# Side-chain swaps in an antibody Fv against a DUF2250 protein

The target is a DUF2250 domain-containing protein from Thermococci, and the sequence used may be one domain of it. The site spans a helix, its adjoining loop and strands near the C-terminus. All structures and outcomes here are computational predictions, plausible but not measured by experiment.

Target sequence: MAKSPKLMALLKLIDDLGENAYWPQIVNKANNYGLKFIELRPLLEYALKKGYVREEGEIYVINVKIKR

Starting antibody Fv: VH: EVQLVESGAEVKKPGASVKVSCKASGYTFTDYNIHWVRQAPGQRLEWMGWINPNIGITKYSQKFQDRVTITRDTSASTAYMELSSLRSEDTAIYYCARIHRRPPDSDEISIGYALGYWGQGTLVTVSS VL: QSALTQPASVSGSPGQSITISCTGTSSDFGNRFYISWFQQHPGKAPKLMLYDVSERPSGVSSRFSGSKSGNTASLTISGLQAEDEADYYCSSLGPLFRFVFGGGTKLTVL

The two are predicted to dock like this:
């Protein structure tokens, strides 16, 4: 299944944050990636379920190589 | 150009403490953790810990957690590593390091988590 | 509390290819692609030669290549040159951005 533009935006945001990919930083930068606050939790939960992202403590980390 | 410049060599007696500084330049200091890695003579590289300069959170290696304190001064773009209760086996070169990032125009979403920028190293000698 | 296993030394002649192995546990290497290789000359800081198993940073010769199969990563140096004589370390990213290093391999060019 092709990844949606919103999902790709979230993954790019998490990737750009790197070692700073804490939830407050994701929220703070989301608008710069065209993501609304209400979209973040469903997208993140989907990314976690599909294994695109993993959670380590309070940090979110890109879990697979992803190409646009 | 990313640079990490460490403080000068130190000679200490057993039981003392040492504080090594790492001044960062060429990038936004709060965007990246500062990692500390040491290397005793003839030994492997040992990861000691990191600080996130943005929010001040630290993580330490289990081996060092009781004796290491990593701090930062964001206004000086500088991180510090303090190791207490020094022993002779703490004689080593102490490096600060920062991760390498993929070029920003890559169409691949997959961060490179590798220590690509290193300070020049600080020799700490512990002798009686 | 795992450590990555490397051979203590390898040697080769100028022009040859050599391979340095780095073996970890499945938890070190599972689905992770955050494996890196460092070159260290005496008295100098480590230099990143490869990241993400096989990617070269800008300025690193294409003579340096990398691969991974199962729990073993490999660094291959082709067209061996005298200046390649150094210590080589593999590294992987553990949980919470905790780095793990191999014991190092001394490469001798004869």
């Amino acid at each position: 299944m092709a990844k949606s533009p919103k999902l790709m935006a979230l993954l790019k945001l998490i990737d750009d944050l790197g070692e700073n990919a804490y939830w407050p930083q994701i929220v703070n930068k989301a608008n710069n990636y065209g993501l609304k606050f209400i979209e973040l939790r469903p997208l993140l939960e989907y990314a976690l379920k599909k294994g695109y992202v993993r959670e380590e403590g309070e940090i979110y980390v890109i879990n697979v190589k992803i190409k646009r | 150009e990313v640079q990490l410049v460490e403080s000068g060599a130190e000679v200490k007696k057993p039981g003392a403490s040492v504080k090594v500084s790492c001044k960062a330049s060429g990038y936004t200091f709060t965007d990246y953790n500062i990692h500390w890695v040491r290397q005793a003579p003839g030994q492997r590289l040992e990861w000691m810990g990191w600080i996130n300069p943005n929010i001040g959170i630290t993580k330490y290696s289990q081996k060092f957690q009781d004796r290491v304190t990593i701090t930062r001064d964001t206004s000086a773009s500088t991180a510090y590593m303090e190791l207490s209760s020094l022993r002779s086996e703490d004689t080593a070169i102490y490096y600060c390091a920062r991760i390498h990032r993929r070029p920003p125009d890559s169409d691949e979403i997959s961060i490179g988590y590798a220590l690509g920028y290193w300070g020049q190293g600080t020799l700490v000698t512990v002798s009686s | 509390q795992s450590a990555l296993t490397q051979p203590a030394s390898v040697s080769g002649s100028p022009g040859q290819s050599i391979t340095i192995s780095c073996t970890g546990t499945s938890s070190d290497f599972g689905n992770r692609f955050y494996i890196s290789w460092f070159q260290q000359h005496p008295g100098k800081a480590p230099k990143l030669m490869l990241y993400d198993v096989s990617e070269r940073p800008s300025g690193v010769s294409s003579r340096f290549s990398g691969s991974k199969s199962g729990n073993t990563a490999s660094l291959t140096i082709s067209g061996l040159q005298a200046e390649d004589e150094a210590d080589y370390y593999c590294s992987s990213l553990g949980p919470l951005f905790r780095f793990v290093f191999g014991g190092g391999t001394k490469l001798t060019v004869l």

Numbering is sequential along each chain. Antibody residues are labelled VH or VL, and all others belong to the target.

In the starting complex, the VH loops gather around target Glu19, Asn20 and Tyr22, while the long CDR-H3 also reaches Asp15 and the C-terminal stretch. VL meets Glu56, Ile59, Val61 and Lys65. Each mutant is made from, and compared with, the best design so far.

## VH S110I

VH Ser110, in CDR-H3, rests against target Lys65. The isoleucine mutant scores below the starting design and is dropped. The larger, nonpolar side chain still touches Lys65, so the contacts do not explain the loss.

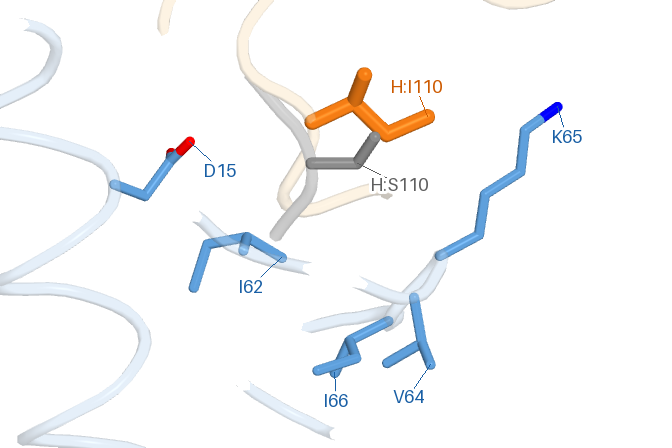
VH S110I near target Asp15, Ile62, Val64, Lys65 and Ile66, with the old side chain gray, the new one orange and the target blue. Only one of the repeated predictions is pictured each time, with dashes for its possible hydrogen bonds; the description keeps to bonds found in a majority of the models.

## VH I99L and I109T, VL F33V and G94L

In CDR-H3, VH Ile99 lies against target Glu19, and VH Ile109 contacts Met8, Leu11, Lys12, Asp15 and Ile66, pairing backbones with the last. VL Phe33, in CDR-L1, covers Asn63 through Lys65, and VL Gly94, in CDR-L3, grazes Glu56.

The mutant comes out ahead in the prediction, and all four swaps are carried forward. VH Leu99 keeps the Glu19 contact, VH Thr109 only brushes Lys65, Ile66 and Arg68, and neither new VL residue holds a lasting contact. VH Ile57 now meets Tyr22. With so much packing lost, the contacts offer little explanation, and no single swap can take the credit.

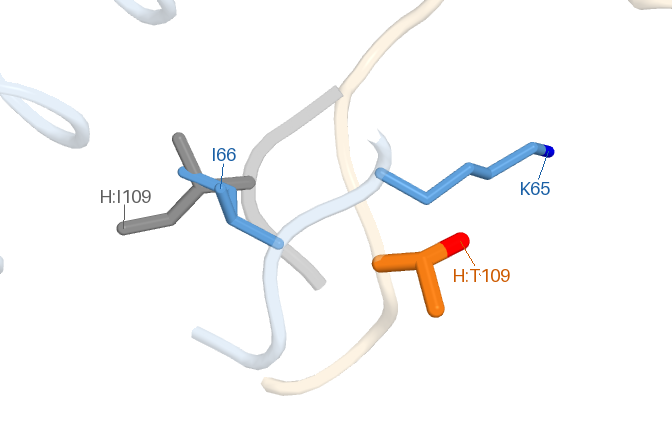
VH I109T near target Lys65 and Ile66, with the old binder laid onto the new pose.

## VH Y32I and L99T, VL D52S and P95L

VH Tyr32, in CDR-H1, grazes target Glu19 and Asn20, and VH Leu99 sits against Glu19. VL Asp52, in CDR-L2, has no stable contact, while VL Pro95, in CDR-L3, lightly touches Glu56.

This combination falls far behind in the prediction and is discarded. VL Leu95 gains packing against Glu56 and VL Ser52 stays out of contact, but VH Ile32 and Thr99 only skim Glu19, and VH Asp31 loses its backbone hydrogen bond to Asn20. A looser fit around that target loop is a plausible cause, though the swaps are not separated.

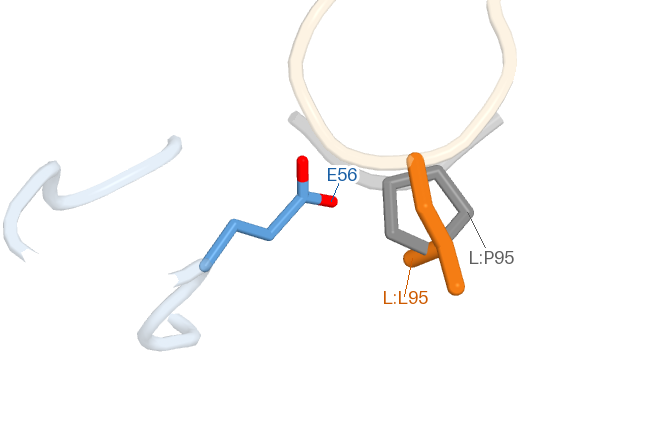
VL P95L beside target Glu56.

## VH N33D, I55F, R101E and Y113R

VH Asn33, in CDR-H1, lies against target Glu19 and hydrogen-bonds to it through the backbone, and VH Ile55, in CDR-H2, contacts Tyr22. In CDR-H3, VH Arg101 forms a salt bridge and a hydrogen bond with Asp15, while VH Tyr113 rests on Val61 and bonds to the Ile62 backbone.

The mutant scores far below the best design so far and is not kept. The model cannot place it reliably, so its contacts are unknown. Repulsion is a reasonable guess, since acids now occupy the positions that faced Glu19 and Asp15, but any of the swaps could contribute.

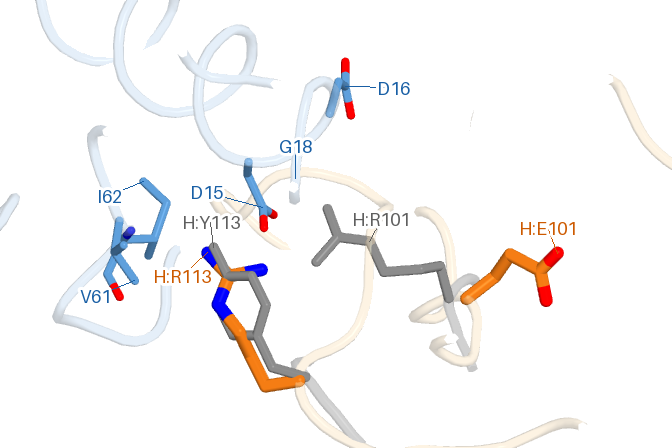
VH Y113R and R101E laid onto the earlier design's pose, near target Asp15, Asp16, Gly18, Val61 and Ile62.

## VL L93R

VL Leu93, in CDR-L3, makes no persistent contact with the target. With arginine here, the mutant comes out ahead in the prediction and becomes the best design so far.

VL Arg93 forms a salt bridge with target Glu56. Its long, positively charged side chain probably helps by reaching an acid that leucine cannot pair with. Elsewhere, VH Asp107 gains a salt bridge to Lys67, and VH Thr109 packs against Asp15 and bonds to the Val64 backbone, while VL Tyr34 loses its hydrogen bond to Ile62.

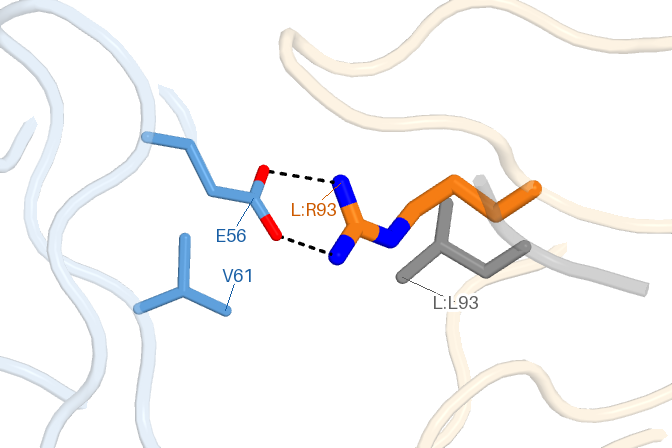
VL L93R near target Glu56 and Val61.

## VL V33F

This swap restores the original phenylalanine in place of VL Val33, which has no regular target contact. The mutant scores level with the best design so far, and valine stays. The ring does not recover its earlier contacts, which suggests that side-chain size here matters little in the current pose.

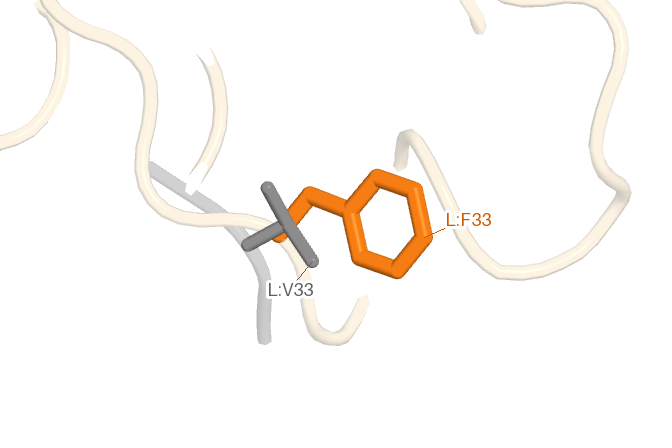
VL V33F, with no target residue close enough to be drawn.

## VH T30K

VH Thr30, in CDR-H1, hydrogen-bonds to target Asn20 through its backbone. Lysine leaves the prediction essentially unchanged and is not adopted. The bond persists, as is reasonable for one that does not use the antibody's side chain.

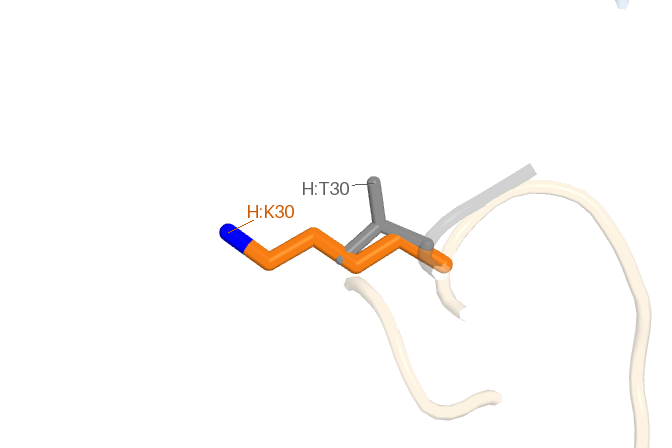
VH T30K, with no target residue near enough to appear.

## VH D31Q, E108D and T109R, VL R32D

The VH Asp31 backbone bonds to target Asn20, and VH Glu108 contacts Ile66. VH Thr109 lies against Asp15, Ile66 and Arg68, with hydrogen bonds to the Val64 and Ile66 backbones. VL Arg32, in CDR-L1, sits near the like-charged Arg54.

Together the swaps come out about even, and none is retained. VH Gln31 keeps the Asn20 bond, but VH Asp108 only grazes Ile66 through Arg68, and VH Arg109 trades threonine's contacts for packing against Lys67. VL Asp32 has no lasting contact. VH Tyr113 regains its bond to Ile62, and VL Asp52 loses a salt bridge to Lys65. Relief of the repulsion at Arg54 may offset the losses.

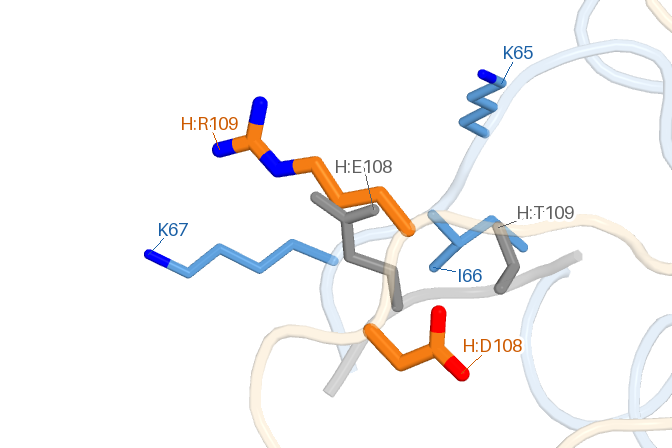
VH T109R and E108D near target Lys65, Ile66 and Lys67, with the old binder laid onto the new pose.

## VH R101Y

VH Arg101 hydrogen-bonds to the backbone of target Asp15. The tyrosine mutant scores about the same, so arginine remains. Tyrosine keeps that bond and adds another to Asp15, suggesting that a neutral hydrogen-bond donor can serve here as well as a charged one.

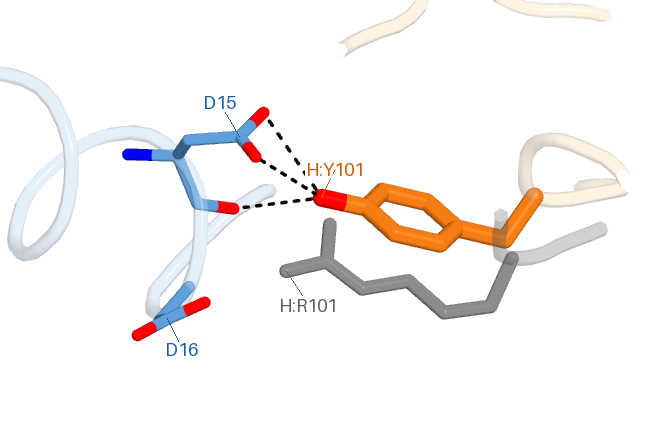
VH R101Y near target Asp15 and Asp16.

## VH R102Y

VH Arg102, in CDR-H3, forms salt bridges with target Asp15 and Asp16 but also presses against the like-charged Arg68. Tyrosine comes out neither ahead nor behind and is set aside. It holds no stable target contact, so arginine's attraction to the acids may be roughly cancelled by repulsion from Arg68.

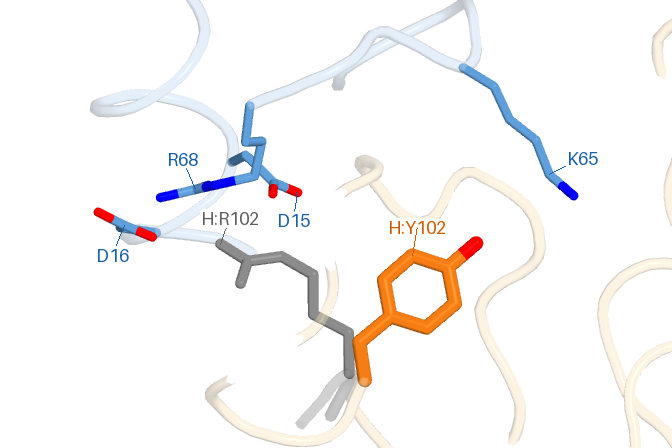
VH R102Y near target Asp15, Asp16, Lys65 and Arg68.

## VH R102L

Leucine now replaces the same arginine, which lies among target Asp15, Asp16 and Arg68. The prediction hardly moves, and arginine is kept. VH Leu102 makes no lasting contact, although VH Arg101 now packs against Asp15. Since aromatic and aliphatic replacements are both tolerated, the salt bridges seem to offer little net benefit.

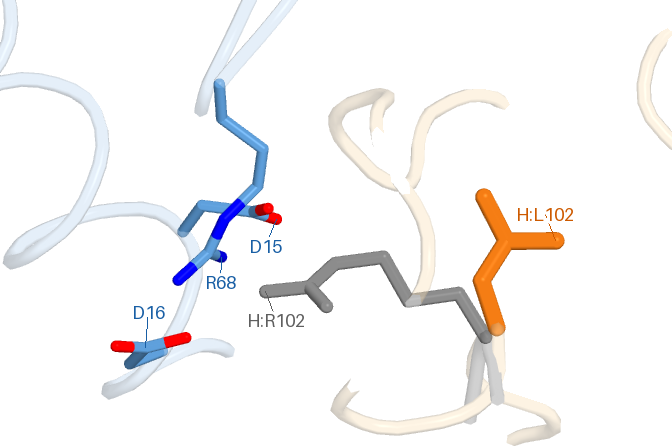
VH R102L near target Asp15, Asp16 and Arg68.

## VH D107N

VH Asp107, in CDR-H3, packs and forms a salt bridge with target Lys67, and its backbone pairs with that of Arg68. The asparagine mutant scores on a par with the best design so far and is not taken forward. The neutral amide loses Lys67 but keeps the backbone bond, implying that the charge pair is dispensable.

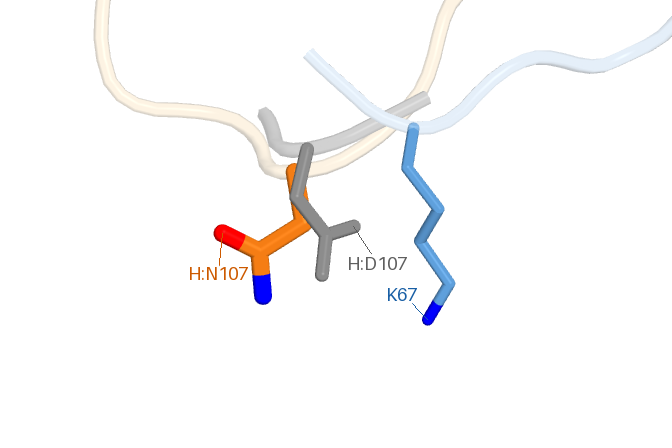
VH D107N beside target Lys67.

## VL F97G

VL Phe97, in CDR-L3, lies against target Glu19, Ile59 and Val61. The glycine mutant comes out far behind in the prediction and is dropped.

Glycine only brushes Glu56. VH Arg101 loses its bond to Asp15, and VH Asp107 lets go of Lys67 and Arg68. New contacts from VH Thr109, VH Tyr113 and VL Tyr34 do not compensate. The ring probably anchors the interface by covering the nonpolar Ile59 and Val61 beside Glu19, and glycine may also make the loop more flexible.

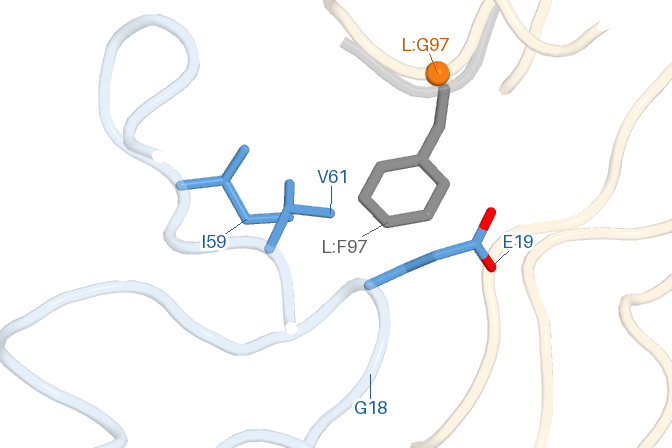
VL F97G near target Gly18, Glu19, Ile59 and Val61.

## VH W50K

VH Trp50, at the base of CDR-H2, makes only light contact with target Tyr22. Lysine scores below the best design so far, so tryptophan stays.

VH Lys50 forms a salt bridge with Glu19, VH Lys59 forms one with Glu58, and VL Tyr34 meets Arg54. However, the hydrogen bonds from VH Thr30 to Asn20 and from VH Asn33 and Asn52 to Glu19 disappear. The bulky ring may support this network, which the new charge pairs apparently cannot replace.

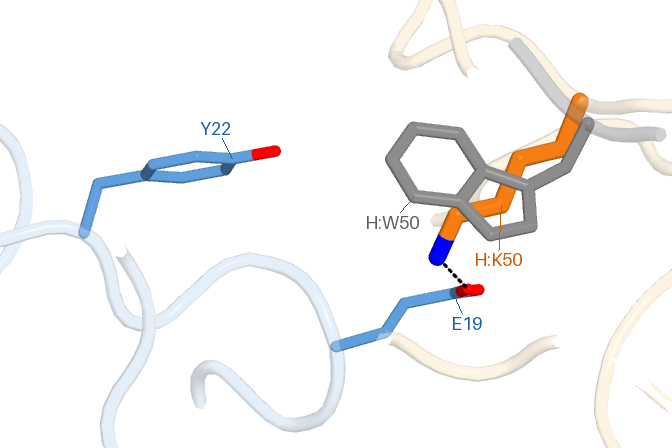
VH W50K near target Glu19 and Tyr22.

## VH D107I

Isoleucine replaces VH Asp107, which contacts target Lys67 through its side chain and Arg68 through its backbone. The result is about even in the prediction, and aspartate remains. As with asparagine, only the backbone bond survives, again suggesting that side-chain identity counts for little here.

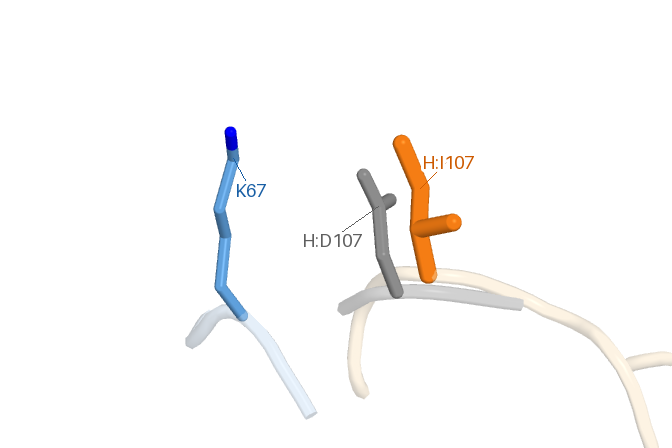
VH D107I beside target Lys67.

## VH D31S, N33H and D107Y, VL R93K

VH Asp31 and Asn33 make backbone hydrogen bonds to target Asn20 and Glu19, respectively, and VH Asn33 also packs against Glu19. VH Asp107 engages Lys67 and Arg68, and VL Arg93 pairs with Glu56.

The mutant comes out behind in the prediction and is not kept. VH Ser31 and Tyr107 preserve their backbone bonds, though the Lys67 contact is lost. VL Lys93 still pairs with Glu56 but lies near the positive Arg54. VH His33 adds hydrogen bonds to Glu19 and Tyr22, while VH Thr30 loses its bond to Asn20, VH Asn52 its bond to Glu19, and VH Ile55 its contact with Tyr22. Crowding by histidine or repulsion of lysine could be responsible, but neither is tested alone.

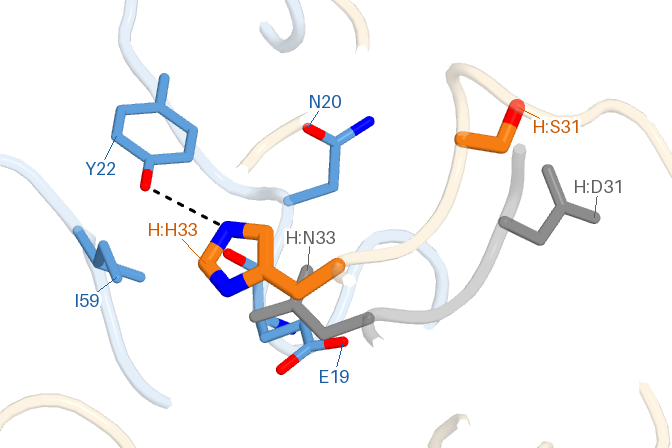
VH N33H and D31S near target Glu19, Asn20, Tyr22 and Ile59.

## The resulting design

The best design overall carries VH I99L and I109T with VL F33V, L93R and G94L. It scores far above the start, and its predicted interface is confident.

Final sequence: VH: EVQLVESGAEVKKPGASVKVSCKASGYTFTDYNIHWVRQAPGQRLEWMGWINPNIGITKYSQKFQDRVTITRDTSASTAYMELSSLRSEDTAIYYCARLHRRPPDSDETSIGYALGYWGQGTLVTVSS VL: QSALTQPASVSGSPGQSITISCTGTSSDFGNRVYISWFQQHPGKAPKLMLYDVSERPSGVSSRFSGSKSGNTASLTISGLQAEDEADYYCSSRLPLFRFVFGGGTKLTVL

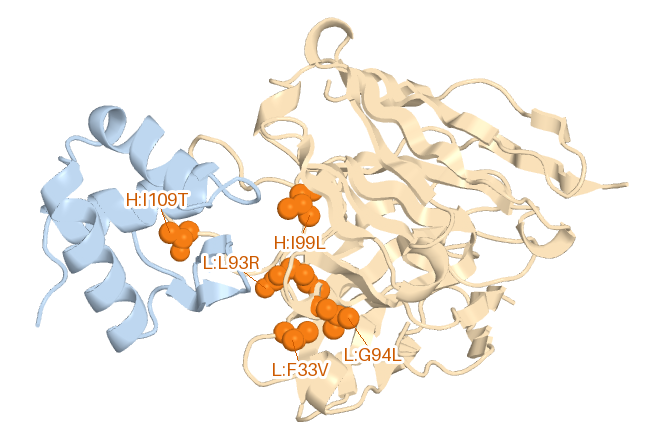
The whole final complex, with the target pale blue, the binder pale orange and side chains that differ from the start as orange spheres.

## What the target wants from a binder

The predictions favor a large nonpolar side chain, here VL Phe97, over target Ile59 and Val61, and an arginine at VL 93 to pair with Glu56. They also favor an intact hydrogen-bond network around Glu19 and Asn20, supplied by VH Thr30, Asp31, Asn33, His35 and Asn52. VH Leu99 packs against Glu19, VH Ile55 and Ile57 meet Tyr22, and VH Trp50 appears to provide support.

Contacts with Asp15 and the C-terminal stretch are more forgiving. VH 101 accepts another hydrogen-bond donor, and the salt bridges of VH 102 and 107 can each be lost without clear predicted cost. At VH 30 and 107, the backbone bonds survive every side chain tried.

The predictions argue against removing the VL 97 ring, replacing VH Ser110 with isoleucine, or gaining a salt bridge at the expense of the Glu19 and Asn20 network. Less certainly, they also disfavor acids facing Asp15 and Glu19.